# Substitutions in a nanobody against a Neisseria DUF4265 protein

The surface covered by this nanobody was a patch of β-strands, neighboring loops and a short stretch of helix on its target, a DUF4265 domain-containing protein from Neisseria. It offered a mixture of hydrophobic side chains, polar amides and acidic groups. All structures and binding effects described here were computed, and experiments would be needed to confirm them.

Target sequence: MKSKLTVVYYDLESNIAEEILSGNIMPDGNFLIQEIPLFAPNLALNDIVAIEREDKMLFFDHLIKASGNTTINIVVLDHFPKDLLAAIEEHSGKIRKNGENYLSVNFPPKKYNSDLKGILNRYEEANILSYREACLGFS

Starting nanobody: QVQLVESGGGLVQVGGSLRLSCVVSGSFFSYVTAGWYRQAPGKRREMVADITTSGSTTYAGSVKGRFTISRDNAKKTSYLQMNNVKPEDTGVYYCRLKIFSSYWGQGTQVTVSS

The predicted pose of the binder on its target:
Amino acid sequence: MKSKLTVVYYDLESNIAEEILSGNIMPDGNFLIQEIPLFAPNLALNDIVAIEREDKMLFFDHLIKASGNTTINIVVLDHFPKDLLAAIEEHSGKIRKNGENYLSVNFPPKKYNSDLKGILNRYEEANILSYREACLGFS
Amino acid sequence: QVQLVESGGGLVQVGGSLRLSCVVSGSFFSYVTAGWYRQAPGKRREMVADITTSGSTTYAGSVKGRFTISRDNAKKTSYLQMNNVKPEDTGVYYCRLKIFSSYWGQGTQVTVSS
């Protein structure tokens, strides 16, 4: 059954924030996340999570089964590098944008590797982007 | 390239005042935490003040009540107002932007003389 999950988290400035993620309620009552998380840390596309129900809303409670996907958050400080898009695509990455400067990227298991980390680190050292490993999957 | 340019440093008498400025060359400024750090000779770089995107401030205990951090998002500038300066305030002052990691300016020297 298609539904919405509310995830409560602390943002980078330690404020309480909420993110709503699309997905499905499974037969066992757990929730399958079917949208790339933008901001909430430690979650990835296709994670299976336990939920708490309140007033017809579903709230994230805890992880049941990790999908093995990786979530990388990227803020572009200047112009978006042309070869970064190609590298993301070559590693089977899927991008969810928020505004002009923010990307959340999903990588399937084993696709987020040292070659891609090297590319991201070089751009971060050059003050072109800032990134974090919001959720590390299976290597 | 994104640049962080500090200005306003120099020589100041004990008990005097200085205002430091940091101008940022990127449209992202209003979305990030800005701050000031300092490094005295032979010491580690230390936090002086931070200001969040919503304007909330945090200060090192040694400067609380004497220094004020502020920001002007339209001018992409953060400010450090230094009042009642002491000899121990001498050092290089660095502008810092915090996203997922820290980004630093080149620094501006502040020297407090008696």
């Amino acid at each position: 059954m298609k539904s919405k999950l509310t995830v409560v988290y602390y943002d980078l400035e330690s404020n309480i924030a909420e993110e709503i993620l699309s997905g499905n309620i499974m037969p066992d009552g757990n929730f399958l996340i079917q949208e790339i998380p933008l901001f909430a840390p430690n979650l990835a596309l296709n994670d299976i999570v336990a939920i708490e129900r309140e007033d017809k809303m579903l709230f994230f409670d805890h992880l049941i089964k990790a999908s093995g996907n990786t979530t990388i958050n990227i803020v572009v400080l200047d112009h978006f590098p042309k070869d970064l898009l190609a590298a993301i695509e070559e590693h089977s990455g899927k991008i969810r944008k928020n505004g002009e400067n923010y990307l959340s990227v999903n990588f399937p298991p084993k696709k987020y590797n040292s070659d891609l980390k090297g590319i991201l680190n070089r751009y971060e050292e050059a003050n072109i982007l800032s990134y974090r490993e919001a959720c590390l999957g299976f290597s | 390239q994104v640049q962080l340019v500090e200005s306003g440093g120099g020589l100041v008498q004990v008990g005097g005042s200085l205002r430091l400025s940091c101008v940022v060359s990127g449209s992202f400024f209003s979305y990030v935490t800005a701050g000031w750090y300092r490094q005295a000779p032979g010491k580690r770089r230390e936090m002086v003040a931070d200001i969040t995107t919503s304007g909330s401030t945090t200060y090192a205990g040694s400067v609380k009540g004497r220094f004020t951090i502020s920001r002007d998002n339209a001018k992409k500038t953060s400010y450090l107002q230094m009042n009642n300066v002491k000899p121990e305030d001498t050092g290089v002052y660095y502008c810092r932007l915090k996203i997922f990691s820290s980004y630093w300016g080149q620094g501006t020297q502040v020297t407090v003389s008696s």

Residues are numbered sequentially along each chain, rather than by an antibody scheme. At the start, the binder's CDR3 lay across target Val75, Leu77 and Ser130, while its CDR1 and CDR2 met target Glu13. Each design was built on the best one so far, called the current lead, and compared with it.

## Design 1: Ile99Val

With Ile99Val in CDR3, predicted affinity for the target improved. Isoleucine had rested against target Val75, Leu77 and Ser130. Valine, shorter by one carbon, kept Val75 and Ser130 but no longer reached Leu77. A lost contact does not explain a gain, although the smaller branched side chain may have fitted more comfortably. This design became the current lead.

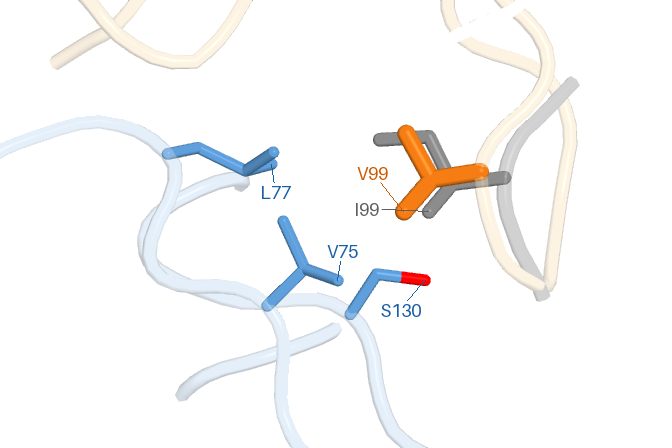
Ile99Val beside target Val75, Leu77 and Ser130, with the old side chain in gray, the new one in orange and target residues in blue. In every panel, a dashed line is a polar contact in that particular model; the discussion ignores those that don't recur across predictions.

## Design 2: Thr33His/Thr52Asn/Phe100Tyr

Computed binding strength for the Thr33His/Thr52Asn/Phe100Tyr variant was lower than for the current lead. Thr33 in CDR1 had hydrogen-bonded to target Glu13, which Thr52 in CDR2 also touched. Phe100 in CDR3 had nestled among target Leu12, Asn73, Ile74, Val75, Ser130, Tyr131 and Arg132. The variant could not be placed reliably on the target, so its contacts were unknown, and no single substitution could be blamed. None was kept.

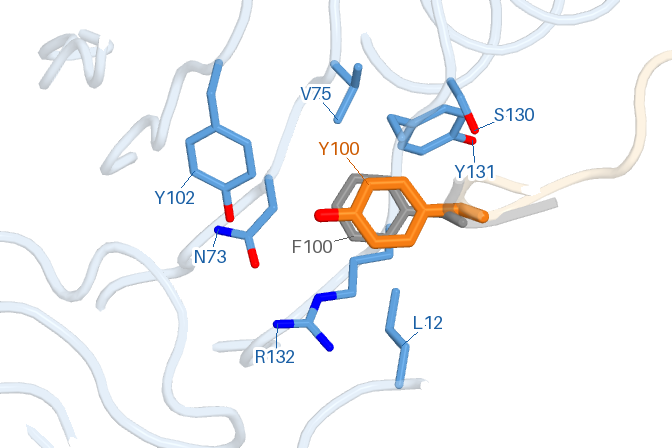
Phe100Tyr with target residues including Leu12, Asn73, Val75, Tyr131 and Arg132.

## Design 3: Thr52Lys

The binder carrying Thr52Lys was predicted to bind the target much more tightly. Threonine at this CDR2 position had simply leaned against target Glu13. Lysine preserved that contact and added hydrogen bonds to the backbone of Glu13 and to target Asn15. Its long side chain probably brought a donor within reach of groups that threonine missed, and its positive charge suited an acidic neighborhood. The binder's Gln1 also gained contact with target Asn127. This design became the current lead.

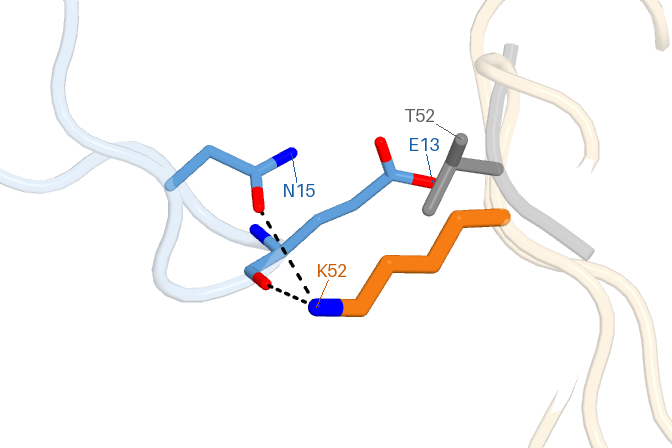
Thr52Lys next to target Glu13 and Asn15.

## Design 4: Tyr31Arg

After Tyr31Arg, modelled affinity worsened sharply. Tyrosine at this CDR1 position had only grazed target Asn101, whereas arginine formed a hydrogen bond to target Asn98. The contacts did not account for the decline. One possibility is that the new bond failed to repay the cost of immobilizing a flexible, well-hydrated side chain. The current lead kept Tyr31.

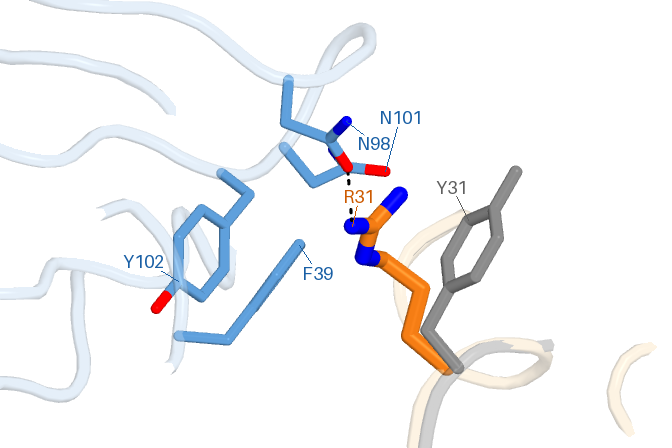
Tyr31Arg near target Phe39, Asn98, Asn101 and Tyr102.

## Design 5: Val32Ala

Predicted binding strength for the Val32Ala variant was far below that of the current lead. Both side chains at this CDR1 position made only marginal contact with target Glu13, but the interface shifted elsewhere. Binder Ser27 gained a backbone hydrogen bond with target Leu77, binder Tyr31 settled against target Asn101, and the backbone of binder Ser101 bonded to target Ser130. Meanwhile, the binder's Gln1 and Val2 lost their hold on target Asn127. Valine may therefore have mattered by supporting the shape of the loop. The substitution was set aside.

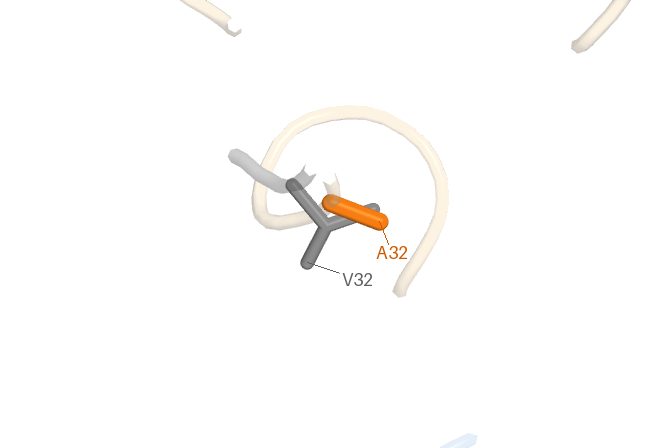
Val32Ala, with no target residue close enough to be drawn.

## Design 6: Tyr31Arg/Ser56Ile/Ser101Gly

With Tyr31Arg/Ser56Ile/Ser101Gly, the binder was expected to bind far more loosely. None of the replaced residues had been closely engaged: Tyr31 in CDR1 brushed target Asn101, Ser56 in CDR2 had no consistent partner, and Ser101 in CDR3 skimmed target Glu124 and Ser130. No dependable structure of the complex emerged. Tyr31Arg had already been unfavorable alone, but the share of each substitution here remained unknown. The current lead was unchanged.

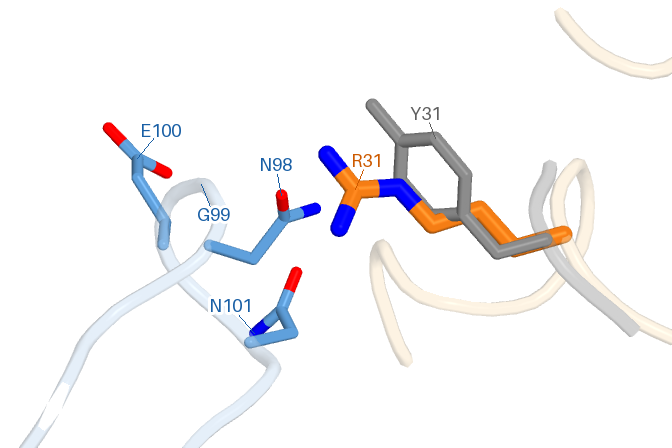
Tyr31Arg alongside target Asn98, Gly99, Glu100 and Asn101.

## Design 7: Phe28Tyr

Following Phe28Tyr in CDR1, computed affinity fell steeply. Both rings lay against target Leu77 and Asn101, and the only contact lost was between binder Gln1 and target Asn127. So small a difference did not readily explain the result. The added hydroxyl found no hydrogen-bond partner on the target, and it may have been costly to shield from water beside a leucine. Phe28 was retained.

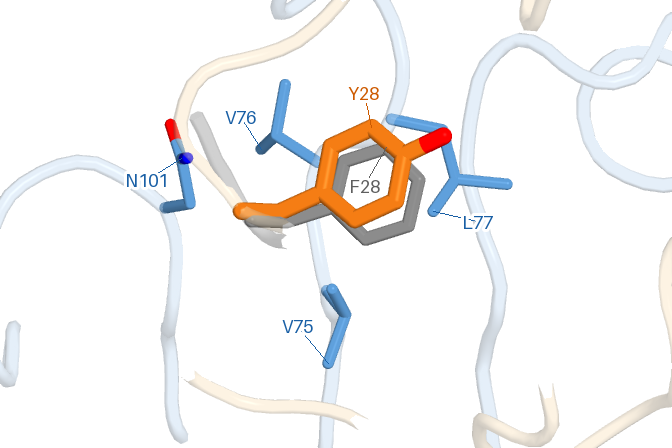
Phe28Tyr with target Val75, Val76, Leu77 and Asn101.

## Design 8: Ser101Leu

Binding of the Ser101Leu variant was predicted to be weaker than that of the current lead. Serine at this CDR3 position had been in slight contact with target Glu124 and Ser130, while leucine pressed against Glu124. A hydrophobic side chain cannot hydrogen-bond to a carboxylate and can displace the water around it, which may explain why closer contact did not help. The substitution was dropped.

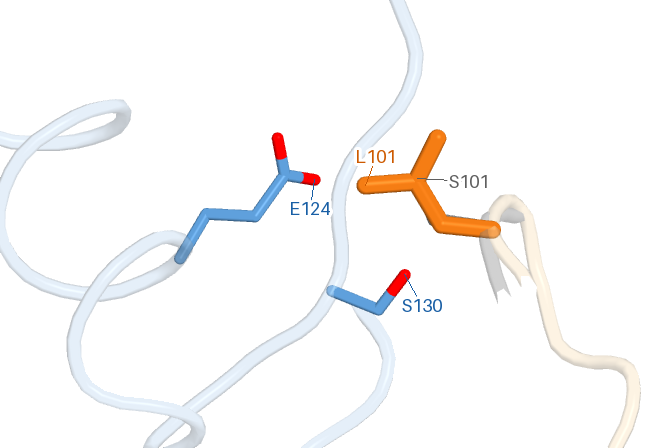
Ser101Leu beside target Glu124 and Ser130.

## Design 9: Tyr103Phe

The Tyr103Phe binder was modelled as holding the target much more loosely. The CDR3 ring still lay against target Leu77, Asn127 and Ser130, but removing its hydroxyl eliminated the hydrogen bond to Ser130. Binder Gln1 also lost target Asn127, and binder Phe28 lost target Asn101. The hydroxyl probably helped to fix the binder's orientation. Tyr103 stayed in the current lead.

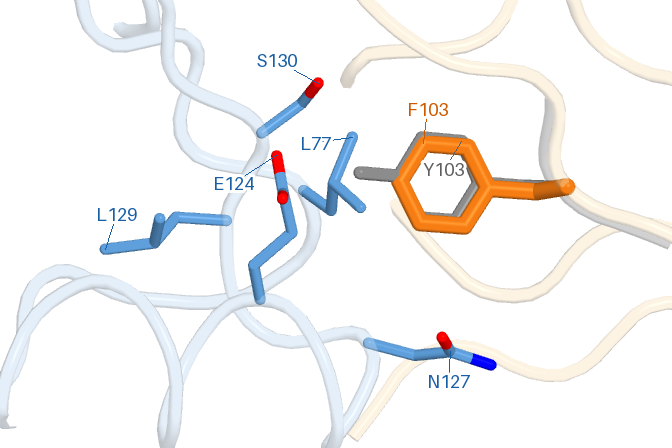
Tyr103Phe among target Leu77, Glu124, Asn127, Leu129 and Ser130.

## Design 10: Ser27Met/Phe28Tyr/Thr33Val

With Ser27Met/Phe28Tyr/Thr33Val, all in CDR1, predicted affinity worsened greatly. Ser27 had hydrogen-bonded to target Asn101, Phe28 had touched target Leu77 and Asn101, and Thr33 had bonded to target Glu13. The variant's position on the target was uncertain. Methionine and valine lack the hydroxyls they replaced, and Phe28Tyr had been unfavorable alone, so several causes were plausible. The design was discarded.

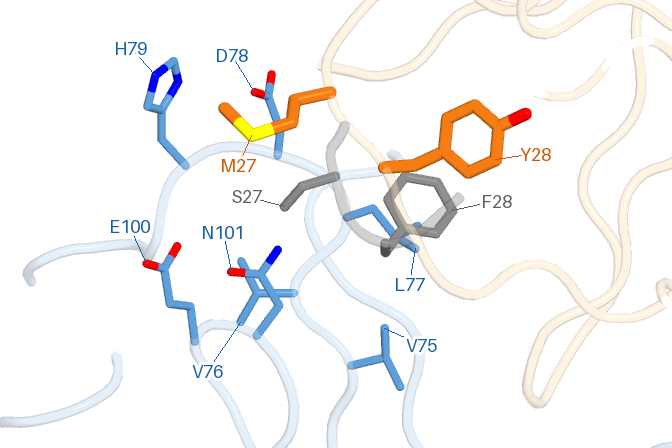
Phe28Tyr and Ser27Met near target residues including Val75, Leu77, Asp78 and Asn101.

## Design 11: Ser27Ile/Phe100Leu/Tyr103Gln

Estimated binding strength for Ser27Ile/Phe100Leu/Tyr103Gln was much lower than for the current lead. The design removed the CDR1 serine that bonded to target Asn101, along with the CDR3 rings that covered target Val75, Leu77 and Ser130. No trustworthy binding arrangement was found. Leucine and glutamine may have been unable to replace those broad, flat surfaces, although neither was examined alone. The current lead stood.

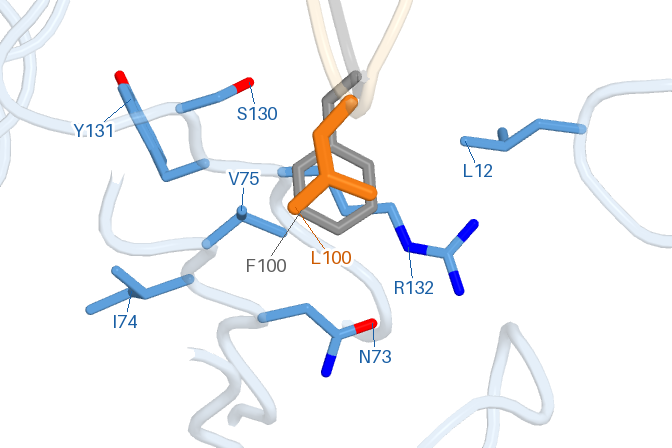
Phe100Leu surrounded by target residues including Leu12, Ile74, Val75, Ser130 and Tyr131.

## Design 12: Ser27Ala/Lys52Ser/Phe100Asp

The binder with Ser27Ala/Lys52Ser/Phe100Asp was predicted to attach far more weakly. Each CDR gave up an interacting side chain: Ser27 had bonded to target Asn101, Lys52 had reached target Glu13 and Asn15, and Phe100 had occupied the site around target Leu12 and Val75. The new complex could not be modelled with confidence. A charged aspartate would plausibly suit that partly hydrophobic site poorly, but its effect was not isolated. All three substitutions were rejected.

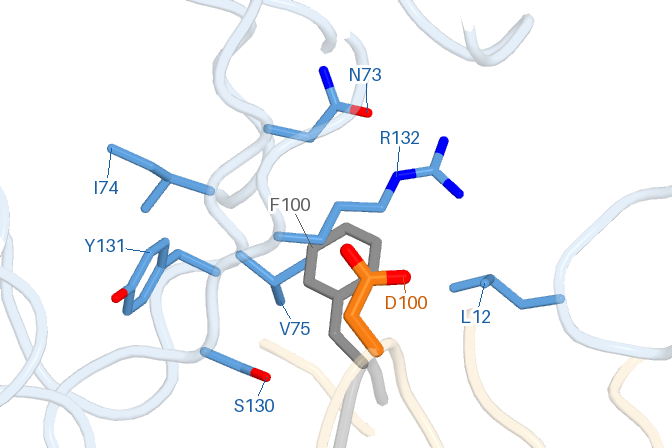
Phe100Asp, with the variant overlaid on the earlier design's pose, near target residues including Leu12, Val75, Tyr131 and Arg132.

## Design 13: Lys52Tyr/Phe100Tyr/Ser101Lys

After Lys52Tyr/Phe100Tyr/Ser101Lys, modelled affinity declined. In CDR2, Tyr52 touched target Glu13 but lacked the hydrogen bonds lysine had made to its backbone and to target Asn15. In CDR3, Tyr100 kept most of the phenylalanine's contacts but lost target Ile74, and Lys101 lay against target Glu124 without forming a salt bridge. Binder Val2 also ceased to rest against target Asn127. The missing bonds at position 52 were a reasonable suspect, though not a demonstrated cause. The current lead was retained.

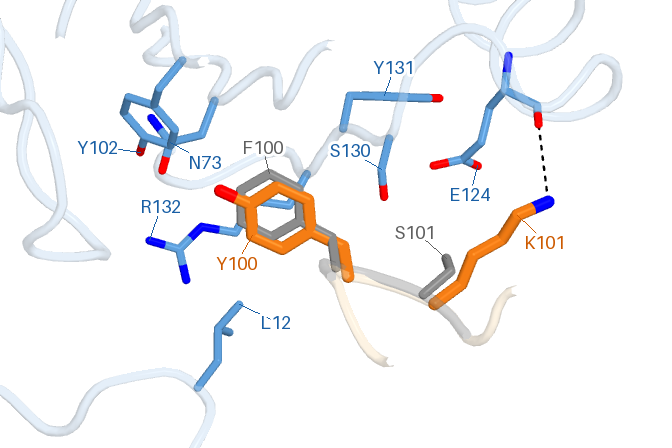
Phe100Tyr and Ser101Lys with target residues including Leu12, Asn73, Glu124, Ser130 and Arg132.

## Design 14: Tyr31Arg/Val32Ala/Ser101Gly

Predicted binding strength for the Tyr31Arg/Val32Ala/Ser101Gly variant was higher than for the current lead. Where Tyr31 had merely grazed target Asn101, Arg31 hydrogen-bonded to that residue and to both the backbone and side chain of target Asn98, while lying against target Tyr102. Ala32 remained peripheral. In CDR3, Gly101 replaced serine's faint contacts with a backbone hydrogen bond to target Ser130.

Elsewhere, the backbone of binder Ser27 bonded to target Asn101, and binder Phe28 exchanged that residue for target Val75. Binder Val2 and Val99 lost side-chain contact with target Asn127 and Ser130, respectively.

Tyr31Arg and Val32Ala had each been strongly unfavorable alone, and Ser101Gly was never tried by itself, so the gain belonged to the combination. The smaller residues may have let the loops settle so that arginine could engage fully. This design became the current lead.

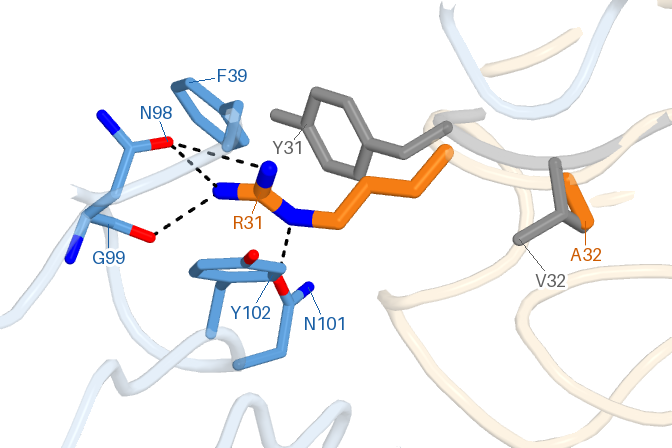
Tyr31Arg and Val32Ala near target Phe39, Asn98, Gly99, Asn101 and Tyr102.

## Design 15: Gly26Phe/Lys98Trp/Tyr103Val

With Gly26Phe/Lys98Trp/Tyr103Val, the binder was expected to hold the target far less tightly. Gly26 in CDR1 had only brushed target Leu77, and Lys98 in CDR3 had no lasting target contact. Tyr103, however, had covered target Leu77 and Asn127 and bonded to target Ser130. The calculation gave no reliable placement for the variant. Either the loss of tyrosine or crowding by the new rings could have contributed. The substitutions were not kept.

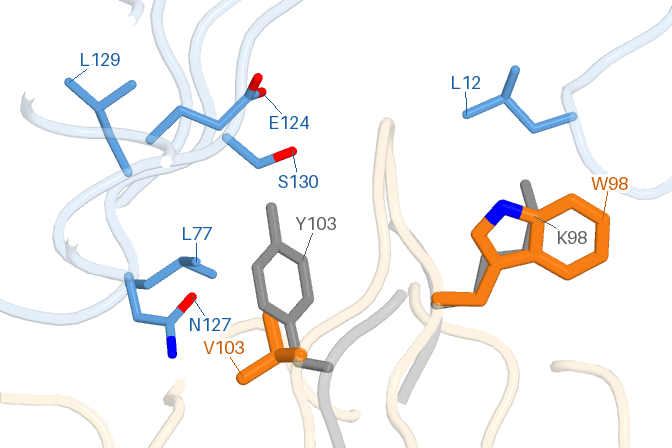
Tyr103Val and Lys98Trp with target residues including Leu12, Leu77, Glu124, Asn127 and Ser130.

## Design 16: Arg31His

Following Arg31His in CDR1, computed affinity dropped markedly. Histidine made no steady contact with the target, forfeiting arginine's interactions with target Asn98, Asn101 and Tyr102. Binder Ser27 also lost its backbone bond to target Asn101, and binder Phe28 and Val99 parted from target Val75. In this setting, arginine's length and multiple donors appeared to steady the surrounding interface as well. Arg31 was retained.

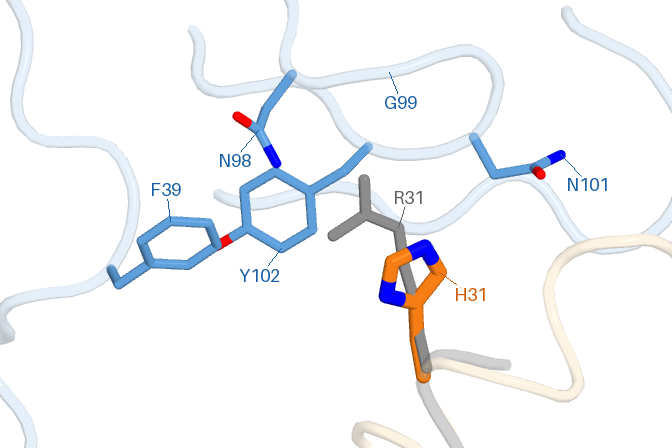
Arg31His near target Phe39, Asn98, Gly99, Asn101 and Tyr102.

## The resulting binder

Design 14 was the best overall, carrying Tyr31Arg/Val32Ala/Thr52Lys/Ile99Val/Ser101Gly. It was predicted to bind far more strongly than the starting nanobody, and its interface was modelled with confidence.

Final nanobody: QVQLVESGGGLVQVGGSLRLSCVVSGSFFSRATAGWYRQAPGKRREMVADIKTSGSTTYAGSVKGRFTISRDNAKKTSYLQMNNVKPEDTGVYYCRLKVFGSYWGQGTQVTVSS

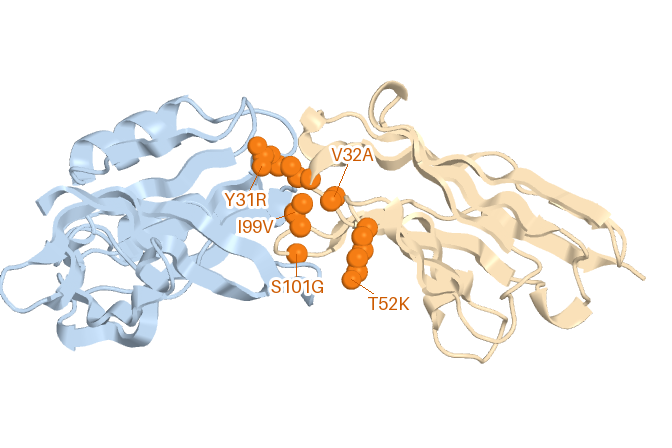
The whole final complex, with the target in pale blue, the binder in pale orange and side chains that differ from the start as orange spheres.

## What this target wants from a binder

At the center of the interface, the predictions favored hydrophobic side chains on the binder: Phe28 against target Val75 and Leu77, a compact Val99 against target Val75, and Phe100 among target Leu12, Ile74, Val75 and Tyr131. Phe100 was only ever replaced alongside other residues, so its importance rested mainly on its extensive contacts. Binder position 103 called for tyrosine, with a ring for target Leu77 and a hydroxyl for target Ser130.

Around this center, the predictions favored hydrogen-bond donors. Binder Thr33, Lys52 and Thr53 engaged target Glu13, while binder Ser27 met target Asn101. Binder Arg31 reached target Asn98 and Asn101, but was favorable only in the company of Ala32 and Gly101.

The predictions argued against adding a hydroxyl at binder position 28, removing the one at 103, placing leucine at 101, shortening Arg31 to histidine, or introducing Arg31 or Ala32 alone.